Side chains at the interface between a minibinder and an addiction module antidote protein

The starting design was a minibinder of 66 residues, folded into three helices, that lay against a largely helical addiction module antidote protein from Pseudomonadota.

Target sequence: MSEQHSPFDSAGLDSLDAIADCLADAFEDGDGAVVGAALKAVSQAPGLGALAAAVGVPREQLGAALASGEFDLDLTLEIMKVVDLHMSGGRSGD

Starting design: MRRLSREARAALLFIVIYVIAKKLKRLLRSPDPDEGSEEARRIAELLRRMSPRQRRRILRFLEKNA

Every structure and binding effect described here was computed, and none was measured.

The binder's first helix supplied most of the interface, setting Leu12, Phe14, Ile15, Val16 and Tyr18 against a hydrophobic surface that included target Leu23, Phe27, Leu51, Phe71 and Ile79. Its second helix met target Leu73, Leu77 and Met80, while its third reached the target loop around Gly30. Each mutant was made from, and compared with, the best design so far, called the incumbent.

The Ala8Lys mutant was predicted to be less able to bind the target. Lysine touched target Leu16 as alanine had, but the neighboring binder Glu7 lost its contact with that leucine. A long, charged side chain may have been awkward beside this nonpolar residue, and alanine stayed.

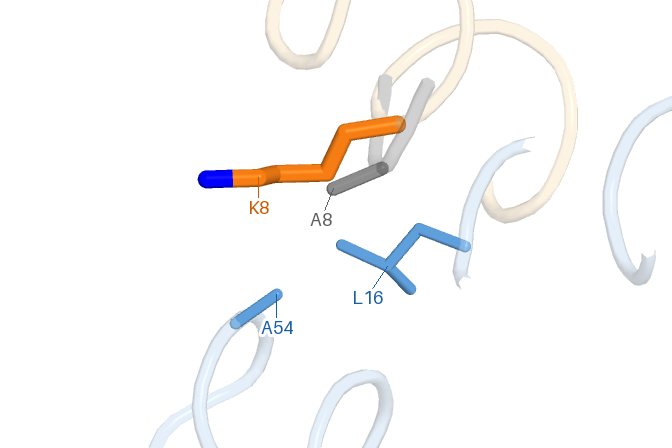
Ala8Lys beside target Leu16 and Ala54, with the old side chain in gray, the new one in orange and target residues in blue. The close-ups each come from a single predicted structure, whose polar contacts are dashed; the text follows the consensus of the predictions, so the two can differ.

With Leu12Tyr, binding was expected to remain about the same. Tyrosine kept leucine's contacts with target Leu51, Val55 and Ile79, reached target Leu62 and Val83, and hydrogen bonded to the Leu51 backbone. Losses elsewhere, including that of binder Val16 against target Ile79, may have offset these gains. Leucine was retained.

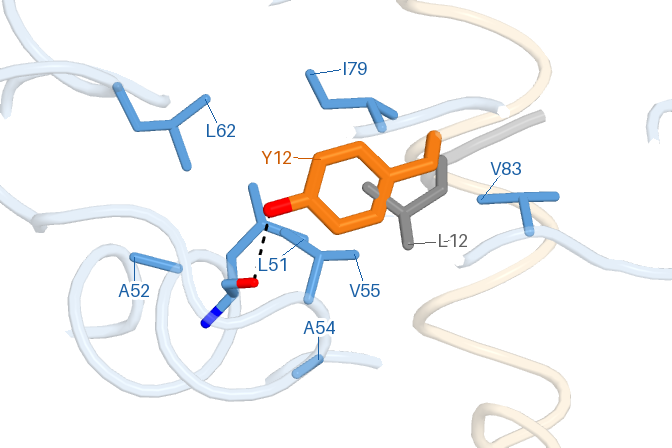
Leu12Tyr among target Leu51, Val55, Leu62, Ile79 and Val83.

Against the incumbent, Met1Ser was modelled as binding better. Neither residue at the binder's amino terminus made lasting contact with the target, so the contacts did not explain the gain. This mutant became the incumbent.

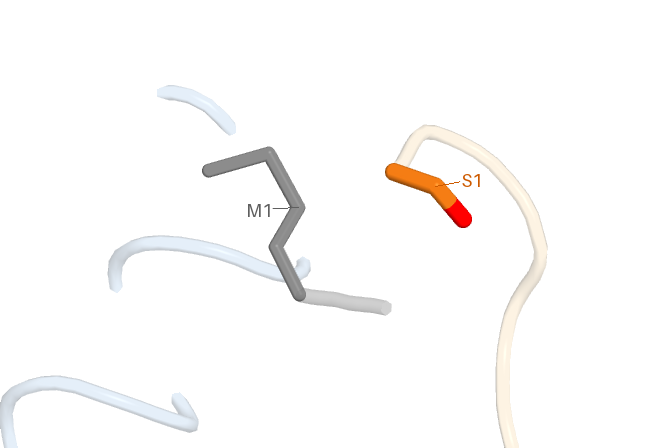
Met1Ser, with the old binder laid onto the new pose and no target residue near enough to draw.

In the Arg9Lys/Leu13Gly mutant, the predicted hold on the target was essentially unchanged. Lysine settled against target His86, which arginine had only grazed, while glycine gave up most of leucine's contact with target Val83. The two effects may have cancelled, or both may have been small. Neither replacement was kept.

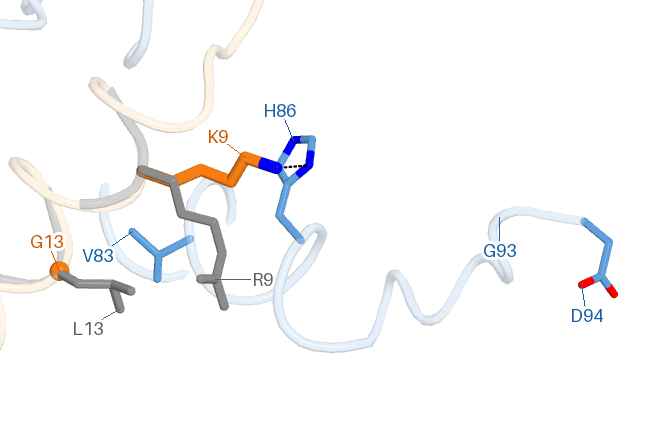
Arg9Lys/Leu13Gly with target Val83, His86, Gly93 and Asp94.

The computed interface of Phe14Tyr was likely about as good as the incumbent's. Both rings lay against target Leu23, Ala24 and Phe27, suggesting that the added hydroxyl neither helped nor hindered. Phenylalanine remained.

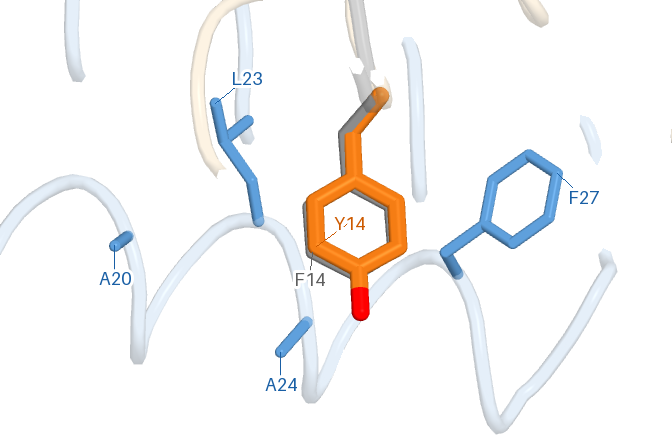
Phe14Tyr beside target Leu23, Ala24 and Phe27.

Ala11Phe/Lys22His was predicted to leave the binder far less able to bind. Where alanine had touched only target Ala20, phenylalanine also reached target Ile19, Leu23, Val42 and Leu51. Histidine, shorter than lysine and mostly uncharged, lost the salt bridge to target Glu70 and the hydrogen bond to the backbone of target Gly69. Crowding by the ring, the missing polar bonds or both could have been responsible, and the pair was discarded.

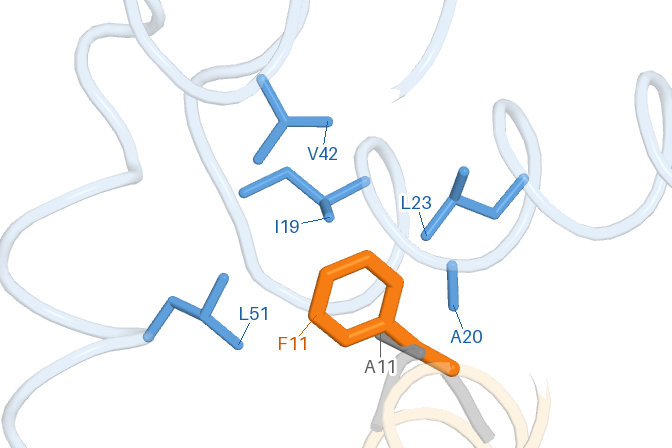
Ala11Phe among target Ile19, Ala20, Leu23, Val42 and Leu51.

With Lys23Gln/Leu46Ile, binding was expected to strengthen. Glutamine rested on target Leu73, giving up lysine's hydrogen bond to the backbone of target Phe71. Isoleucine kept leucine's contacts with target Leu77 and Met80 and added Thr76. Binder Ile43 and Glu45 also gained contacts, hinting that the second helix sat more snugly, though neither replacement could be credited alone. Both entered the incumbent.

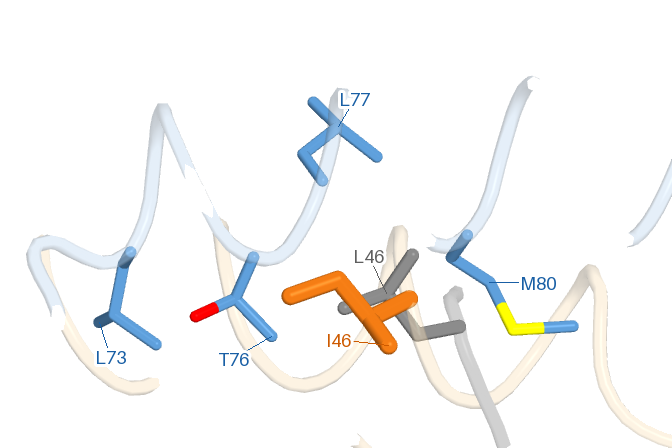
Leu46Ile with target Leu73, Thr76, Leu77 and Met80.

Compared with this new incumbent, Leu13Phe/Phe14Ile bound worse in the prediction. Binder Leu13 had lain against target Met80 and Val83, whereas phenylalanine merely brushed Val83 and Met87. Isoleucine at position 14 kept the old ring's partners. The contacts pointed toward a poorer fit at position 13, but losing the flat ring next door might also have mattered. The pair was dropped.

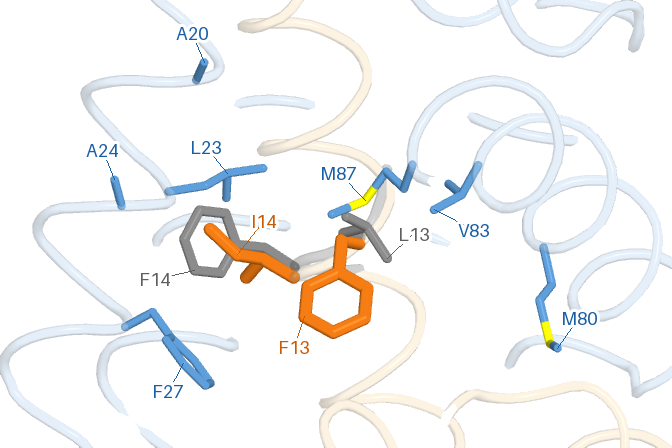
Leu13Phe/Phe14Ile with target Leu23, Phe27, Met80, Val83 and Met87.

When Phe14Tyr was tried again on the updated incumbent, the modelled hold stayed about the same. The ring again covered target Leu23, Ala24 and Phe27, so this patch seemed to accept either aromatic residue. Tyrosine was not adopted.

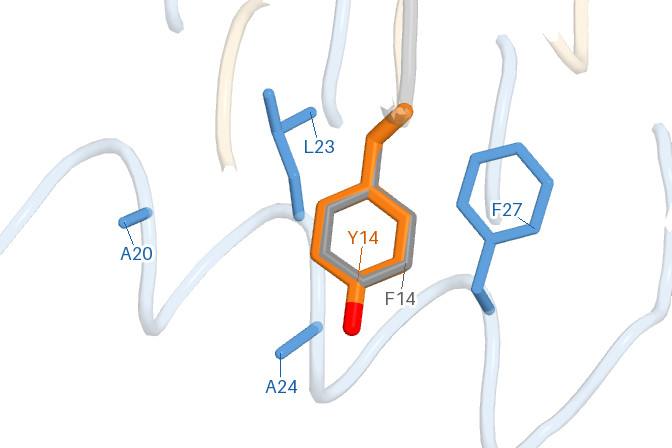
Phe14Tyr with target Ala20, Leu23, Ala24 and Phe27.

The computed interface of Ala8Met was likely worse than the incumbent's. Methionine reached beyond target Leu16 to Ala20 and Leu51, but binder Glu7 came away from target Leu16 and Asp17, and the backbone of binder Leu4 lost a hydrogen bond to target His86. Since lysine had also disturbed Glu7, size seemed a likelier problem than charge. Alanine stayed.

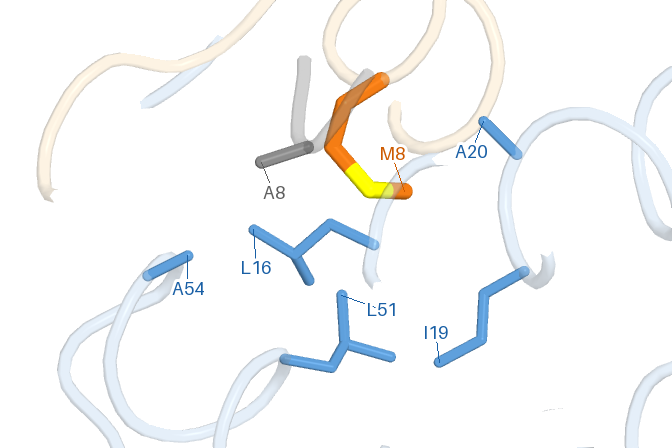
Ala8Met among target Leu16, Ala20 and Leu51.

The Ile15Phe/Phe61Ile mutant was predicted to be much less able to bind. The new ring at position 15 kept target Leu66 and Phe71 and added Leu62 and Ile79. At position 61, isoleucine held target Phe27 but lost Gly30, Gly32 and Val35. Too much bulk at one site or too little coverage at the other could explain the fall, and both replacements were rejected.

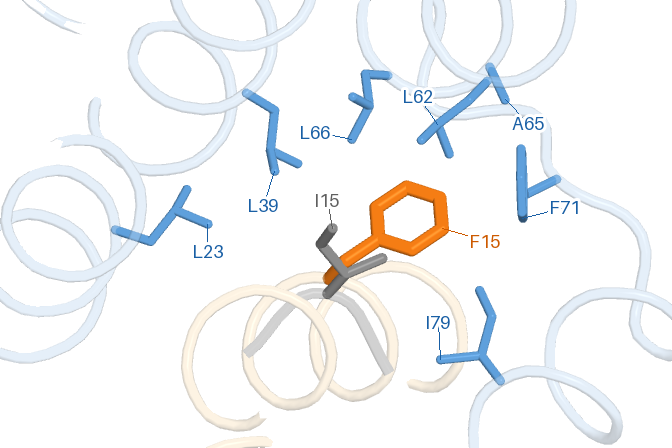
Ile15Phe among target Leu62, Leu66, Phe71 and Ile79.

With Arg3His, binding was expected to persist much as before. Neither side chain engaged the target steadily, and the backbone hydrogen bond from binder Leu4 to target His86 disappeared without evident cost. The incumbent stood.

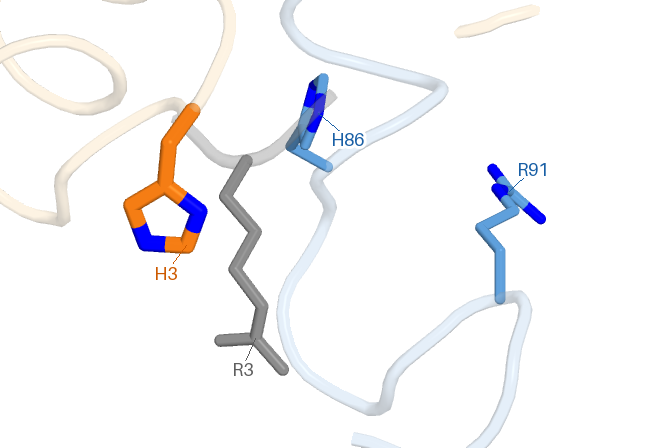
Arg3His with target His86 and Arg91.

Relative to the incumbent, Ser1Pro/Glu39Lys was modelled as binding about equally well. Position 1 still had no stable partner, and lysine leaned on target Leu73 as glutamate had. That contact probably used the side chain's hydrocarbon stem, which would explain the tolerance of a reversed charge. Neither replacement was carried forward.

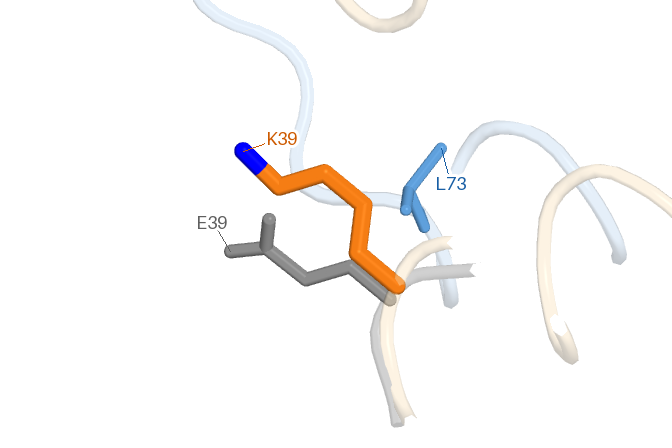
Glu39Lys beside target Leu73.

In the Leu12Met/Val16Pro mutant, the predicted hold was far weaker. Methionine kept target Leu51 and Val55 but lost Ile79 and Val83, while proline kept target Ile79 and Met80 but lost Thr76. Proline lacks the amide hydrogen that a helix uses for hydrogen bonding, so it may have distorted the main binding helix, although it was not tested alone. The pair was discarded.

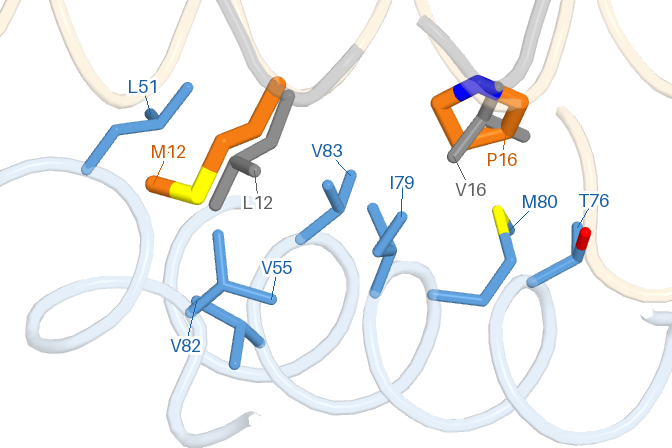
Leu12Met/Val16Pro with target Leu51, Val55, Thr76, Ile79, Met80 and Val83.

The computed interface of Arg49His/Phe61Tyr was likely on a par with the incumbent's. Histidine exchanged arginine's salt bridge with target Asp84 for a hydrogen bond, but also removed a positive charge near target Lys81, perhaps an even trade. Tyrosine still covered target Phe27, Gly32 and Val35, though not Gly30. The incumbent was retained.

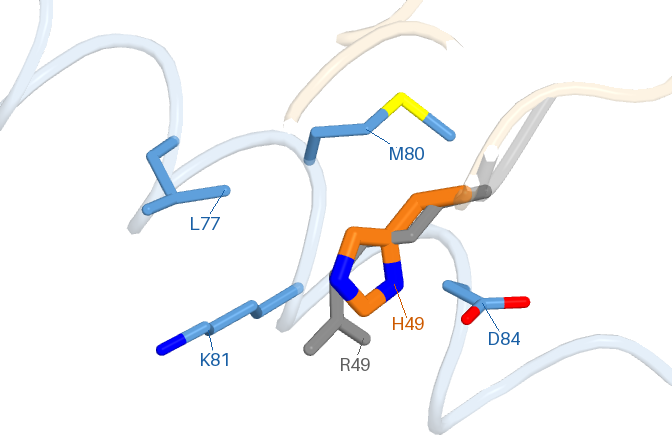
Arg49His with target Met80, Lys81 and Asp84.

Leu13Phe/Val16Thr was predicted to leave the binder less able to bind. Phenylalanine again failed to reproduce leucine's fit against target Met80 and Val83. Valine had nestled against target Thr76, Ile79 and Met80, whereas threonine only skimmed that helix. Either loss could have contributed, and neither replacement was kept.

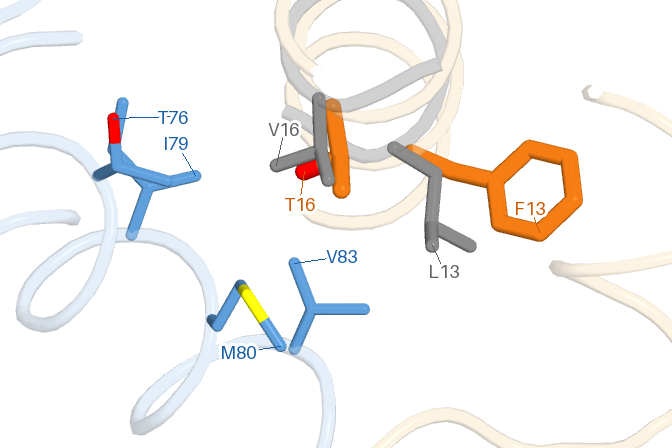
Leu13Phe/Val16Thr with target Thr76, Ile79, Met80 and Val83.

With Val16Thr alone, binding was expected to weaken. Threonine kept only target Met80, and binder Arg26 lost a salt bridge to target Glu70. Threonine has nearly the shape of valine, with a hydroxyl in place of a methyl group, so the likely cost was putting a polar group on a mostly hydrophobic surface. Valine stayed.

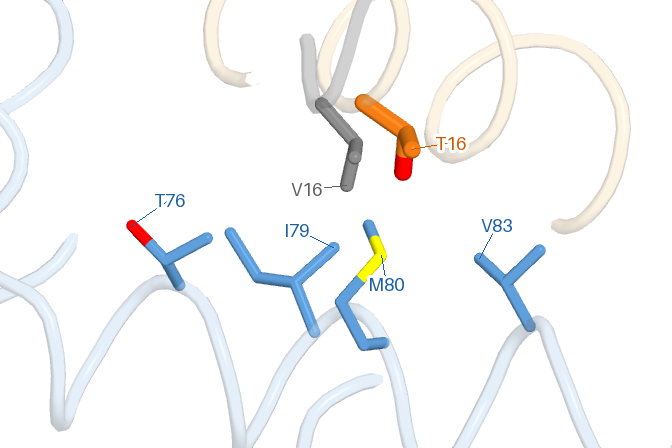
Val16Thr beside target Thr76, Ile79, Met80 and Val83.

Against the incumbent, Arg2Gln was modelled as binding about as well. Arginine had hydrogen bonded to the backbone of target Ala53, and glutamine found no lasting partner. That bond from the binder's terminal loop apparently counted for little, and the incumbent was left as it was.

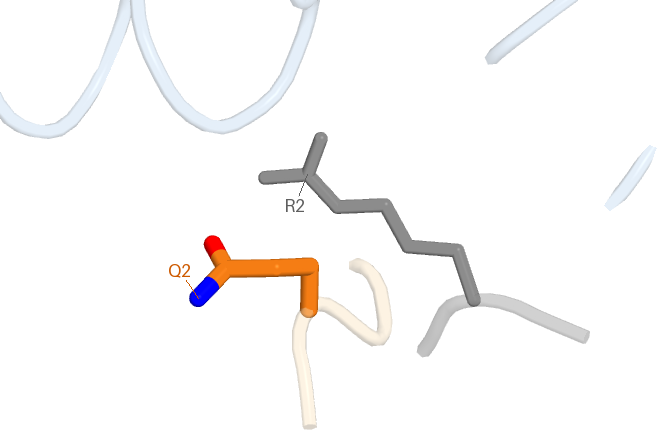
Arg2Gln, with the old binder laid onto the new pose and no target residue near enough to draw.

In the Glu7Ala/Val19Ala mutant, the predicted hold on the target was stronger. Ala7 still touched target Leu16 and Asp17, but without the negative charge that had sat near Asp17 in the starting design. Ala19 kept target Phe71 and Thr76, while binder Tyr18 gained contact with target Gly69 and Phe71, and binder Ile20 with target Thr76. Less repulsion, closer seating of the helix or both may have helped. The pair was adopted.

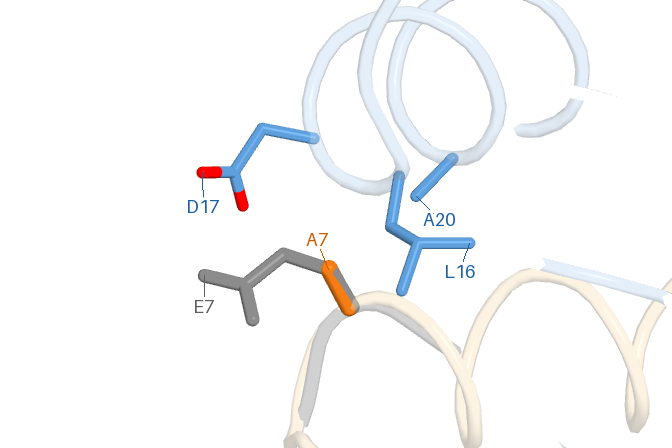
Glu7Ala beside target Leu16, Asp17 and Ala20.

The best design overall therefore carried Met1Ser/Glu7Ala/Val19Ala/Lys23Gln/Leu46Ile. It was predicted to bind far better than the starting design, and its interface was modelled with confidence.

Final design: SRRLSRAARAALLFIVIYAIAKQLKRLLRSPDPDEGSEEARRIAEILRRMSPRQRRRILRFLEKNA

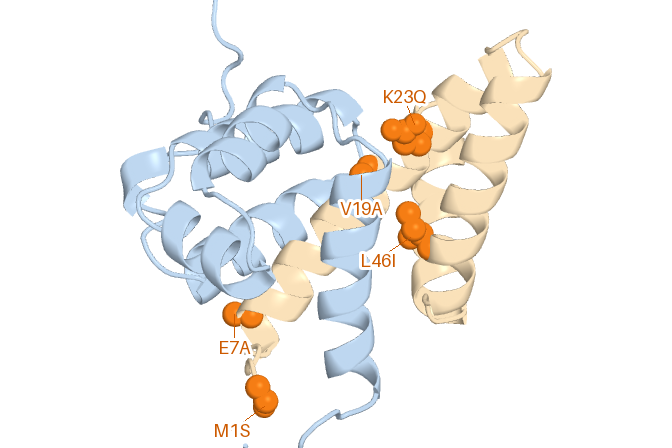
The whole final complex, with the target in pale blue, the binder in pale orange and side chains that differ from the start as orange spheres.

For this target, the predictions favored a first helix with a hydrophobic face, carried by binder Leu12, Phe14, Ile15, Val16 and Tyr18. Positions 12 and 14 tolerated tyrosine, position 16 preferred nonpolar valine, and position 8 did best as alanine. Alanines at 7 and 19 were favored together, as were Gln23 and Ile46 beside the target helix bearing Leu73 and Met80, while Ser1 helped for no visible reason. The favored design also kept Lys22 paired with target Glu70 and an aromatic ring at position 61 over target Phe27 and Val35.

The predictions argued against long side chains at binder position 8 and a polar one at 16. On the less direct evidence of paired replacements, they also disfavored phenylalanine at 11, 13 or 15, proline within the first helix, and loss of Lys22 or the ring at 61. Reaching more target residues with a larger side chain was not enough to improve predicted binding, which seemed to depend on how well the whole helix sat.